# Designing a minibinder against YceD

The target is the bacterial large ribosomal RNA subunit accumulation protein YceD: MQAPPFSNKINLWQLAEKRGRLDGELALAALPRLGALNRAEGAVEIALATGVDERGVRFIRGQLKAQVELVCQRCLGPLPLRLAVPVSLGLIRAEAEAAGLPEAYDPLLVADEGARVADWVEDELLLALPQIPRHEDRRDCEANGYRAPGDEASRAERRRPFAGLASLLSDSKRSA

The starting design is a 74-residue minibinder: SSLLFERFEKRYGENHPEPPPESEDEAEYAAGSRAVFEAGYPGAREKLEELIAFWEARGKPSIVRYFRRMLALL

The two are predicted to dock like this:
């Protein structure tokens, strides 16, 4: 039985100094925040290089790959997604340092005691998900029994904005 | 943290094109997301907690799940 390779804190600063790699698989079951959305079993394929660039930025670059299953918001059926997530992170020790990072990097705040790879990998995956998950091809929705919601969409639009959330939005707008 | 919220805003904020909503549930999710961005950081956490409670009380687990994704990024 193997210990999961990404379950412990890793000194990412030291790894970047050594230009080490993070390669392997991380079980989707080990990602509880993503697990609230994802119905698939499997793993994240991690293929990341670390290093120090010419400006002295410690970085993590590469790709994350995963197959997930969300719920399509059009048809409420299964929505398989193949994620291929580019990663370009610059390590910082304090939030104020984010402004100094070259544009090519997103900031990753790493405490001196290190970071669990699973935590920030999960962040990257969550950020990569579509805001409203939906089959790109309506024919995949129609295969699930979906019929175009023209009448429903028109009815919803006639009732907009207030099918429940509107009272919350109205309260917020009064303070402006 | 505020850094993750800033990255979320970059991907899903007012300047990022989105498909129009096609159902009442999608419209409510999109409206809630805009309300979170309008609240700004640190108000976004409080707004998300309000939205989660509101939709949990109404038995809407899909909407709740997606707002919890946003909260997990803060």
């Amino acid at each position: 039985m193997q210990a999961p390779p990404f379950s412990n804190k890793i000194n990412l600063w030291q790894l970047a100094e050594k230009r080490g790699r993070l390669d392997g698989e991380l079980a989707l079951a080990a990602l509880p925040r993503l697990g609230a959305l994802n119905r698939a079993e499997g793993a994240v394929e991690i293929a990341l290089a670390t290093g120090v660039d010419e400006r002295g930025v410690r970085f993590i670059r590469g790709q994350l790959k995963a197959q997930v299953e969300l719920v399509c918001q059009r048809c409420l059926g299964p929505l398989p997604l193949r994620l291929a997530v580019p990663v370009s992170l610059g390590l910082i020790r304090a939030e104020a340092e984010a402004a100094g990072l070259p544009e090519a990097y997103d900031p990753l705040l790493v405490a001196d005691e290190g970071a669990r790879v699973a935590d920030w990998v999960e962040d990257e995956l969550l950020l990569a998900l579509p805001q409203i998950p939906r089959h790109e091809d309506r024919r995949d929705c129609e295969a699930n029994g979906y019929r175009a919601p023209g009448d429903e969409a028109s009815r919803a639009e006639r009732r907009r904005p207030f099918a429940g959330l509107a009272s919350l939005l109205s309260d917020s707008k009064r303070s402006a | 943290s505020s850094l993750l919220f800033e990255r979320f805003e970059k991907r899903y904020g007012e300047n990022h094109p989105e498909p129009p909503p096609e159902s009442e549930d999608e419209a409510e999710y999109a409206a809630g997301s805009r309300a979170v961005f309008e609240a700004g950081y640190p108000g976004a956490r409080e707004k998300l907690e309000e939205l989660i409670a509101f939709w949990e009380a109404r038995g809407k687990p899909s909407i709740v799940r997606y707002f919890r994704r946003m909260l997990a990024l803060l």

The binder's first helix lies along the target's D106, E124 and L127. The following loop and helix 2 reach the target's R74, I132 and R134, while helix 4 sits by its A36 and L37. Each round alters the current lead, the best design so far. All structures and binding outcomes here are computed, and none is measured.

## Helices 1 and 2

Problem: What does R7E, a charge reversal in helix 1, do?

Solution: It scores below the starting design. R7 forms salt bridges with the target's D106 and E124 and rests on its L127. E7 instead sets a negative charge beside D106, and the binder adopts a different pose against the target's P107. This acidic patch appears to prefer a positive partner.

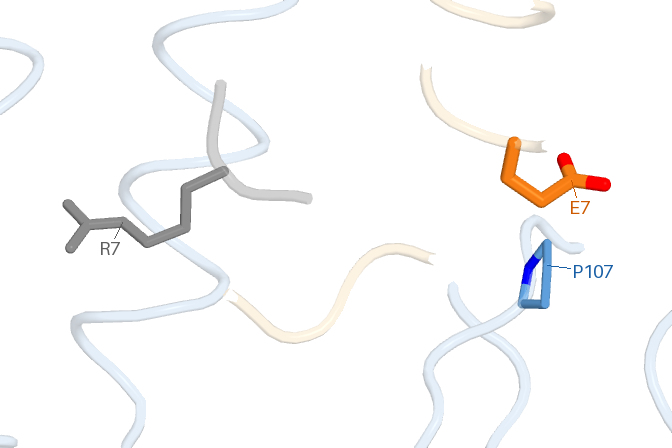
R7E near target P107, with the old binder laid onto the new pose; close-ups show old side chains in gray, new ones in orange and target residues in blue. Throughout, dashed lines are the polar contacts of just the one model drawn; the text follows the consensus of the predictions, so the two can differ.

Problem: How do E24A and E28R fare in helix 2?

Solution: They score about level, so the start remains the current lead. Both glutamates only graze the target's tail, between R159 and L165, and neither replacement holds a steady contact. The pose shifts, but there seems to be little here to lose.

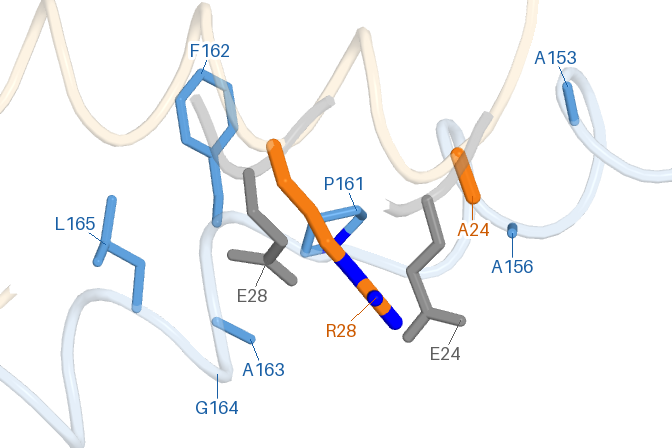
E28R and E24A beside target P161, F162 and L165.

Problem: What about E22V in the first loop, with A31W in helix 2?

Solution: The pair scores far below the current lead, and no reliable pose emerges. E22 bridges to the target's R74 and R134, which valine cannot do. A31 only brushes the target's L165, but tryptophan adds considerable bulk, so either change could be responsible.

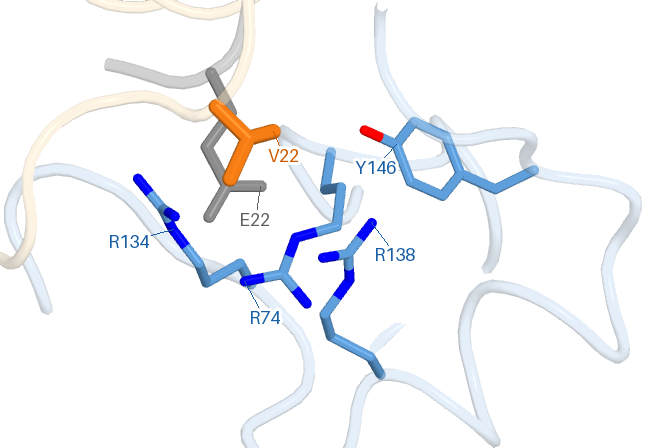
E22V among target R74, R134, R138 and Y146.

## Helix 4 and the first loop

Problem: How does N15D in the first loop combine with R65A in helix 4?

Solution: This design scores above the current lead and replaces it. R65 lies against the target's A36 but close to its positive R39; alanine leaves both behind. Previously without a steady partner, position 15 now grazes the target's Q131. Relief of repulsion may help, although neither change is tested alone and the shifted pose loses backbone hydrogen bonds.

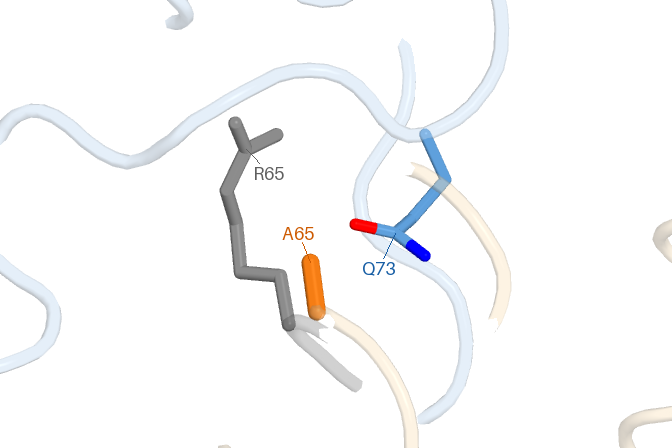
R65A near target Q73, with the old binder laid onto the new pose.

Problem: What happens with K10R in helix 1 and S62L in helix 4?

Solution: Together they score above the current lead, and both carry forward. K10 has no steady partner, whereas R10 forms a salt bridge with the target's D106. S62 skims the target's Q73 and L76, while the larger, hydrophobic leucine nestles against its V71 and Q73. Either gain could explain the result.

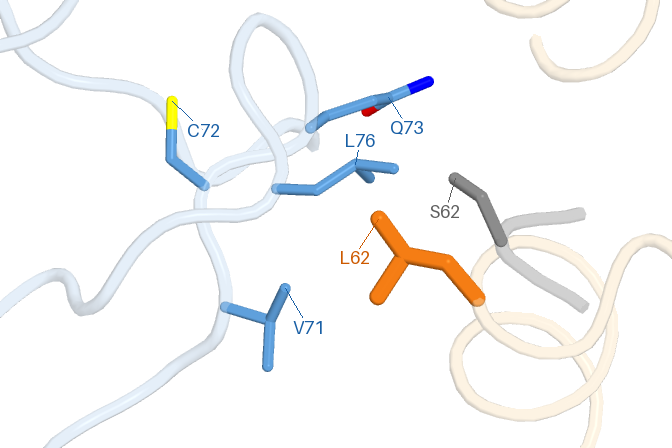
S62L beside target V71, C72, Q73 and L76, with the old binder laid onto the new pose.

Problem: Where do the loop changes D15A and E22W leave the design?

Solution: Far below the current lead. W22 leans on the target's I132 but gives up salt bridges to its R74, R134 and R138. A15 loses only a glancing touch on the target's Q131, making the missing charge at 22 the likelier cause.

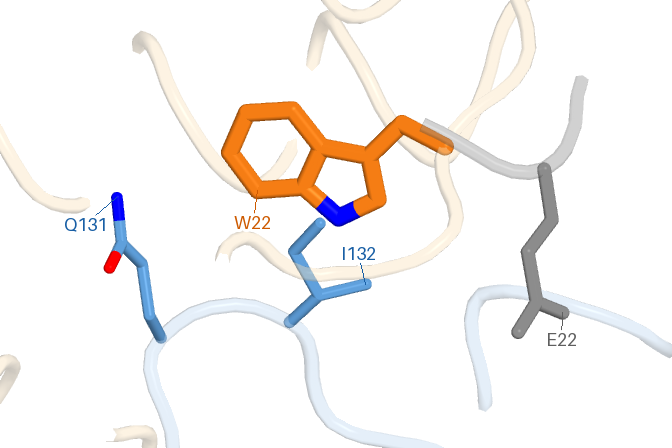
E22W near target Q131 and I132, with the old binder laid onto the new pose.

Problem: What does H16I do in the same loop?

Solution: It scores about the same and is not kept. Histidine rests on the target's Q131 and I132, while isoleucine just reaches Q131. The binder's L4 gains packing on the target's L127, which may compensate.

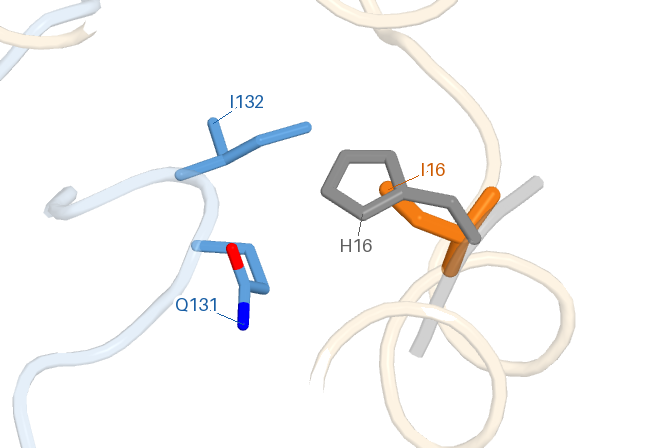
H16I beside target Q131 and I132.

## Helix 2 and its neighbours

Problem: How does helix 2 respond to E26K and A31L?

Solution: The variant scores far below the current lead, with no dependable pose. E26 lies against the target's Q73 and I132 and pairs with its R134, which lysine would probably repel. Leucine also adds bulk where A31 skims the target's tail, so the cause is not isolated.

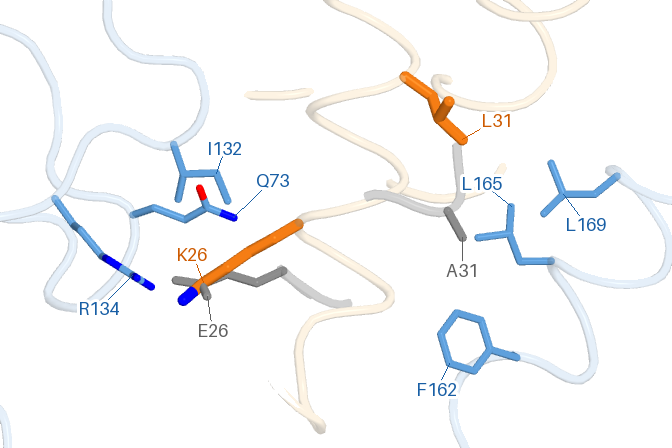
E26K and A31L laid onto the earlier pose, near target Q73, I132, R134 and L165.

Problem: What comes of F8W in helix 1, A31S in helix 2, and E46D and E50D in helix 3?

Solution: The set scores below the current lead. F8 contacts the target's L127 and Q131, but W8 keeps only L127. The shorter D50 loses the target's L168, S31 loses a faint tail contact, and position 46 touches nothing steadily either way. With the pose shifting too, no single culprit stands out.

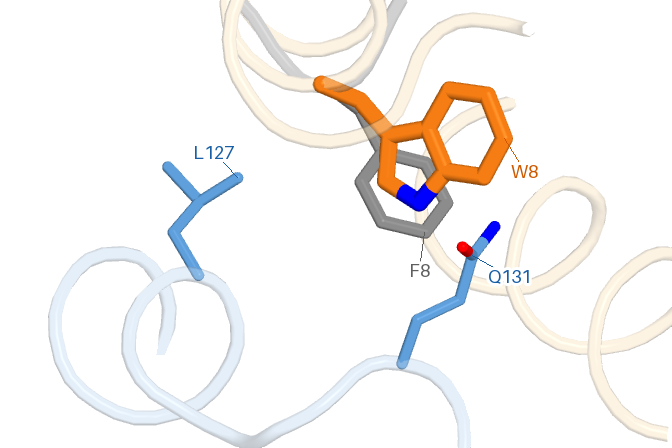
F8W beside target L127 and Q131.

Problem: What does E24R do alone in helix 2?

Solution: It scores below the current lead. E24 grazes the target's E157 and R158, whereas arginine settles on its P161, F162 and L165. The pose shifts, and the binder's F8 and Y29 lose contacts with the target's Q131. The added tail packing may not repay that disruption.

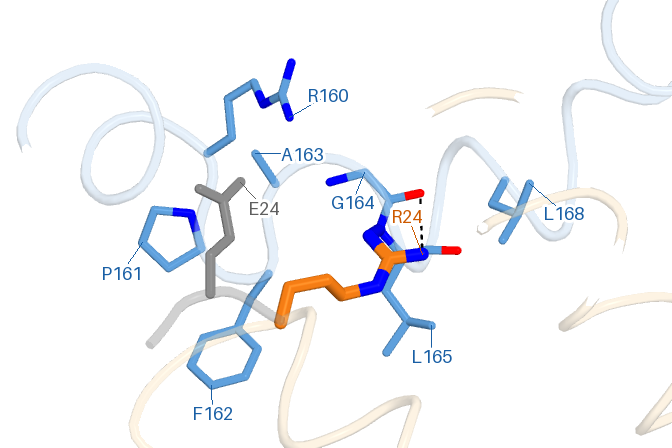
E24R beside target P161, F162 and L165, with the old binder laid onto the new pose.

Problem: And E24R alongside E22R in the loop, F54L in helix 3 and A72L in helix 4?

Solution: This combination also scores below the current lead. R22 forfeits the salt bridges to the target's arginines, and neither R24 nor L54 holds the tail. L72 keeps a backbone hydrogen bond to the target's R33 but packs on its L37 instead. The charge reversal at 22 is one plausible cause among several.

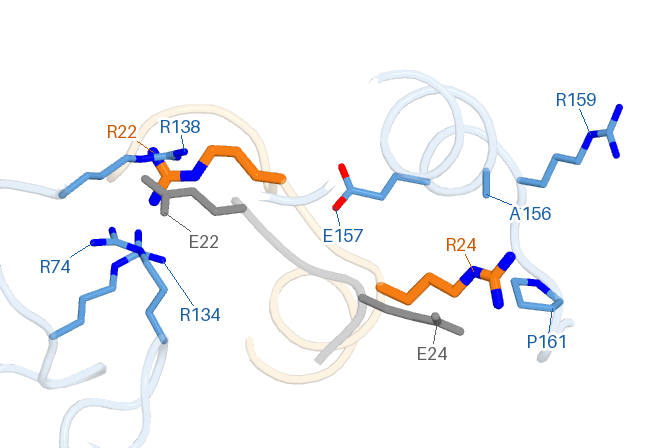
E22R and E24R with target R74, R134, R138 and E157.

Problem: How do S23Q in the loop and E26L in helix 2 perform?

Solution: They score far below the current lead. Q23 loses just a light touch on the target's R158. L26 loses both the packing and the salt bridge to the target's R134, and the binder's E22 lets go of the target's R74. A hydrophobic side chain seems a poor substitute for this acid.

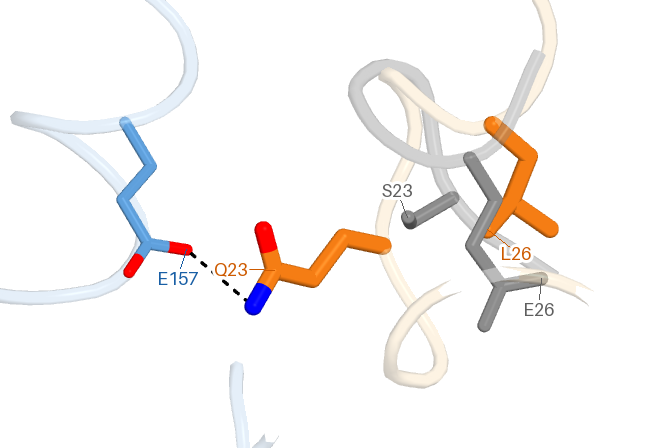
E26L and S23Q near target E157, with the old binder laid onto the new pose.

## Around the target's R33 and Q131

Problem: What is the effect of A72S in helix 4?

Solution: It scores above the current lead and takes its place. Both alanine and serine sit against the target's R33 and hydrogen-bond to it through their backbone. The contacts do not explain the gain.

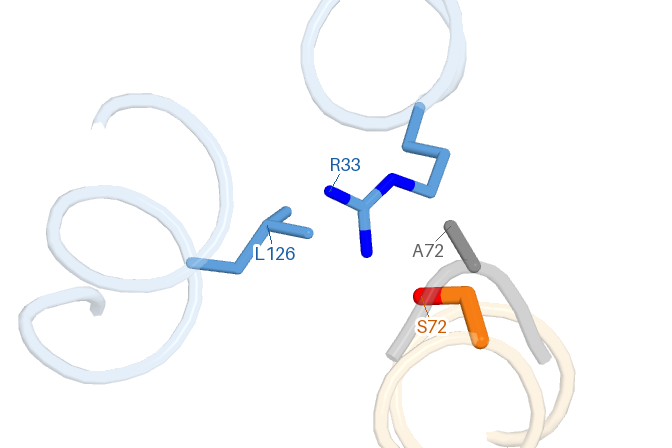
A72S beside target R33 and L126.

Problem: What follows from the loop changes E22I and K60Q, with E26V in helix 2 and S72T in helix 4?

Solution: The design scores far below the current lead and finds no trustworthy pose. K60 has no steady partner, and T72 adds a methyl group by the target's R33. Removing both acids that engage the target's R134 is the more probable explanation.

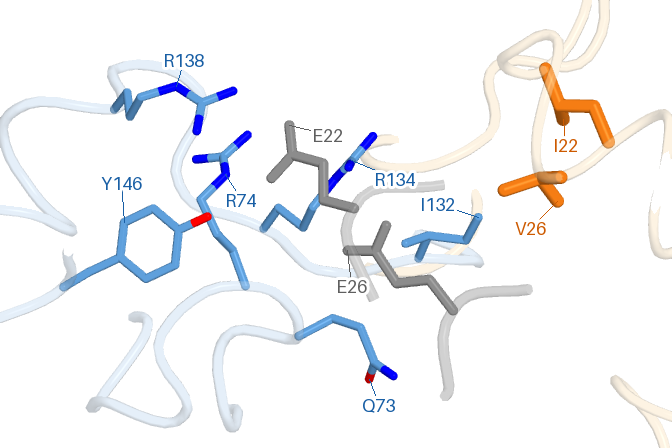
E22I and E26V laid onto the earlier pose, near target R74, I132, R134 and R138.

Problem: How do Y12F in helix 1, P19N in the loop, P42A in helix 3 and A65L in helix 4 fare together?

Solution: They score far above the current lead, and all carry forward. Y12 rests on the target's Q131; without the hydroxyl, F12 covers its P130 too. N19 hydrogen-bonds to the target's R134, which proline only brushes. Position 42 stays out of contact, and 65 remains marginal by the target's L37. In the shifted pose, the binder's R11, P20 and Y29 also gain hydrogen bonds. Credit belongs to the group.

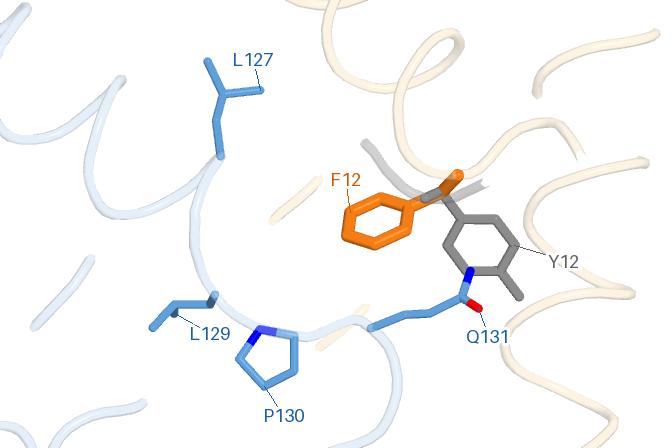
Y12F beside target L127, L129, P130 and Q131.

Problem: What about L3A in helix 1, Y29K in helix 2, and I63L and L73A in helix 4?

Solution: This variant scores far below the current lead. A3 keeps the target's P107 but no longer packs on its E95. K29 abandons the tyrosine's broad contact with the target's Q73 and Q131 through P133, barely reaching I132. A73 loses the leucine's seat on the target's D123, L126 and L127, while position 63 loses only a faint touch. The combined loss of packing probably costs predicted affinity.

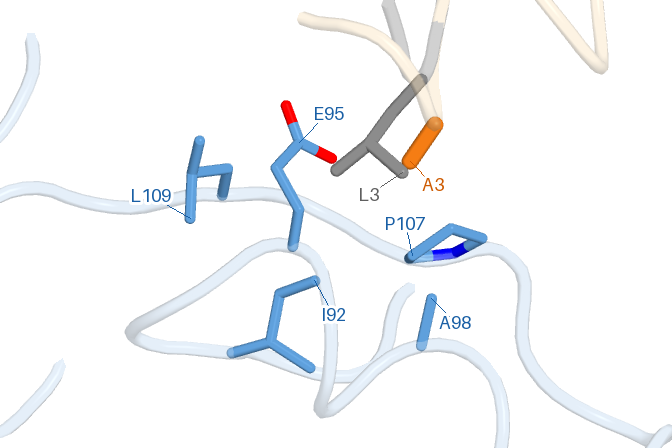
L3A among target I92, E95, A98, P107 and L109.

Problem: How do E26R and Y29W work in helix 2?

Solution: The pair scores far below the current lead. R26 has no steady contact where glutamate pairs with the target's R134. W29 retains only the target's I132, losing the tyrosine's hydrogen bond to its Q73. Charge repulsion and a poorly fitting ring may both contribute.

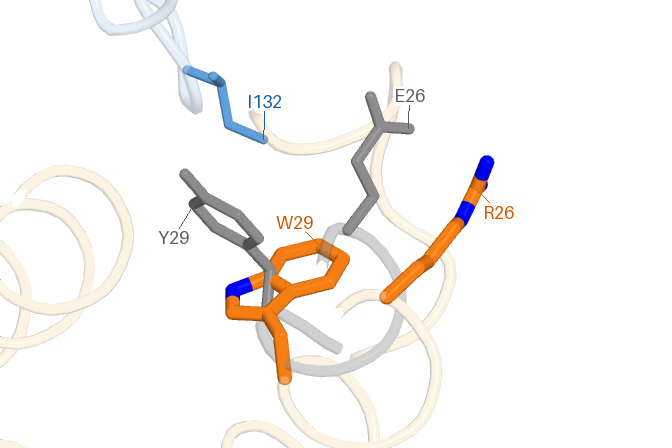
Y29W and E26R near target I132, with the old binder laid onto the new pose.

## The whole interface

The best design comes from the Y12F round and scores far above the start, with a confidently predicted interface. It carries K10R, Y12F, N15D, P19N, P42A, S62L, R65L and A72S.

Its sequence is: SSLLFERFERRFGEDHPENPPESEDEAEYAAGSRAVFEAGYAGAREKLEELIAFWEARGKPLIVLYFRRMLSLL

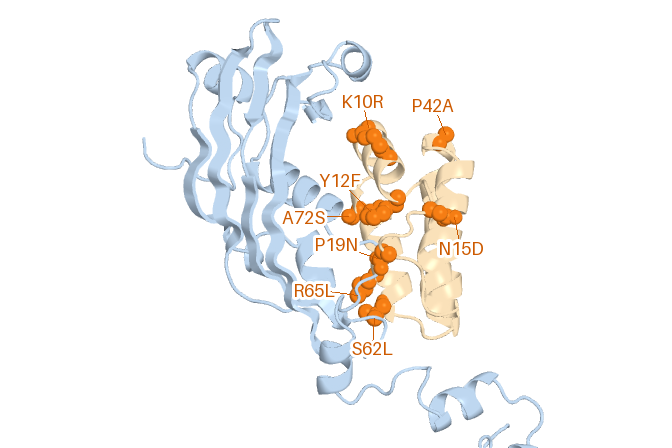
The final complex, with the target pale blue, the binder pale orange and side chains that differ from the start as orange spheres.

The predictions favor matching the target's charges: arginines at binder positions 7 and 10 facing its D106 patch, and glutamates at 22 and 26 facing its R74 and R134. Every variant replacing either glutamate scores lower, though always with other changes present.

They also favor hydrophobic packing from the binder's L3, F8, F12, L62 and L73, with Y29 supplying both a ring and a hydrogen bond. The binder's N19 offers a polar partner to the target's R134, its R11 and R69 bind the target's backbone around L129, and a small serine suits position 72.

The modelled results argue against an acid at binder position 7, removing the acids at 22 and 26, and trimming several packing residues at once. More tentatively, they discourage a positive charge at 65, extra bulk at 31, and chasing contacts with the target's tail.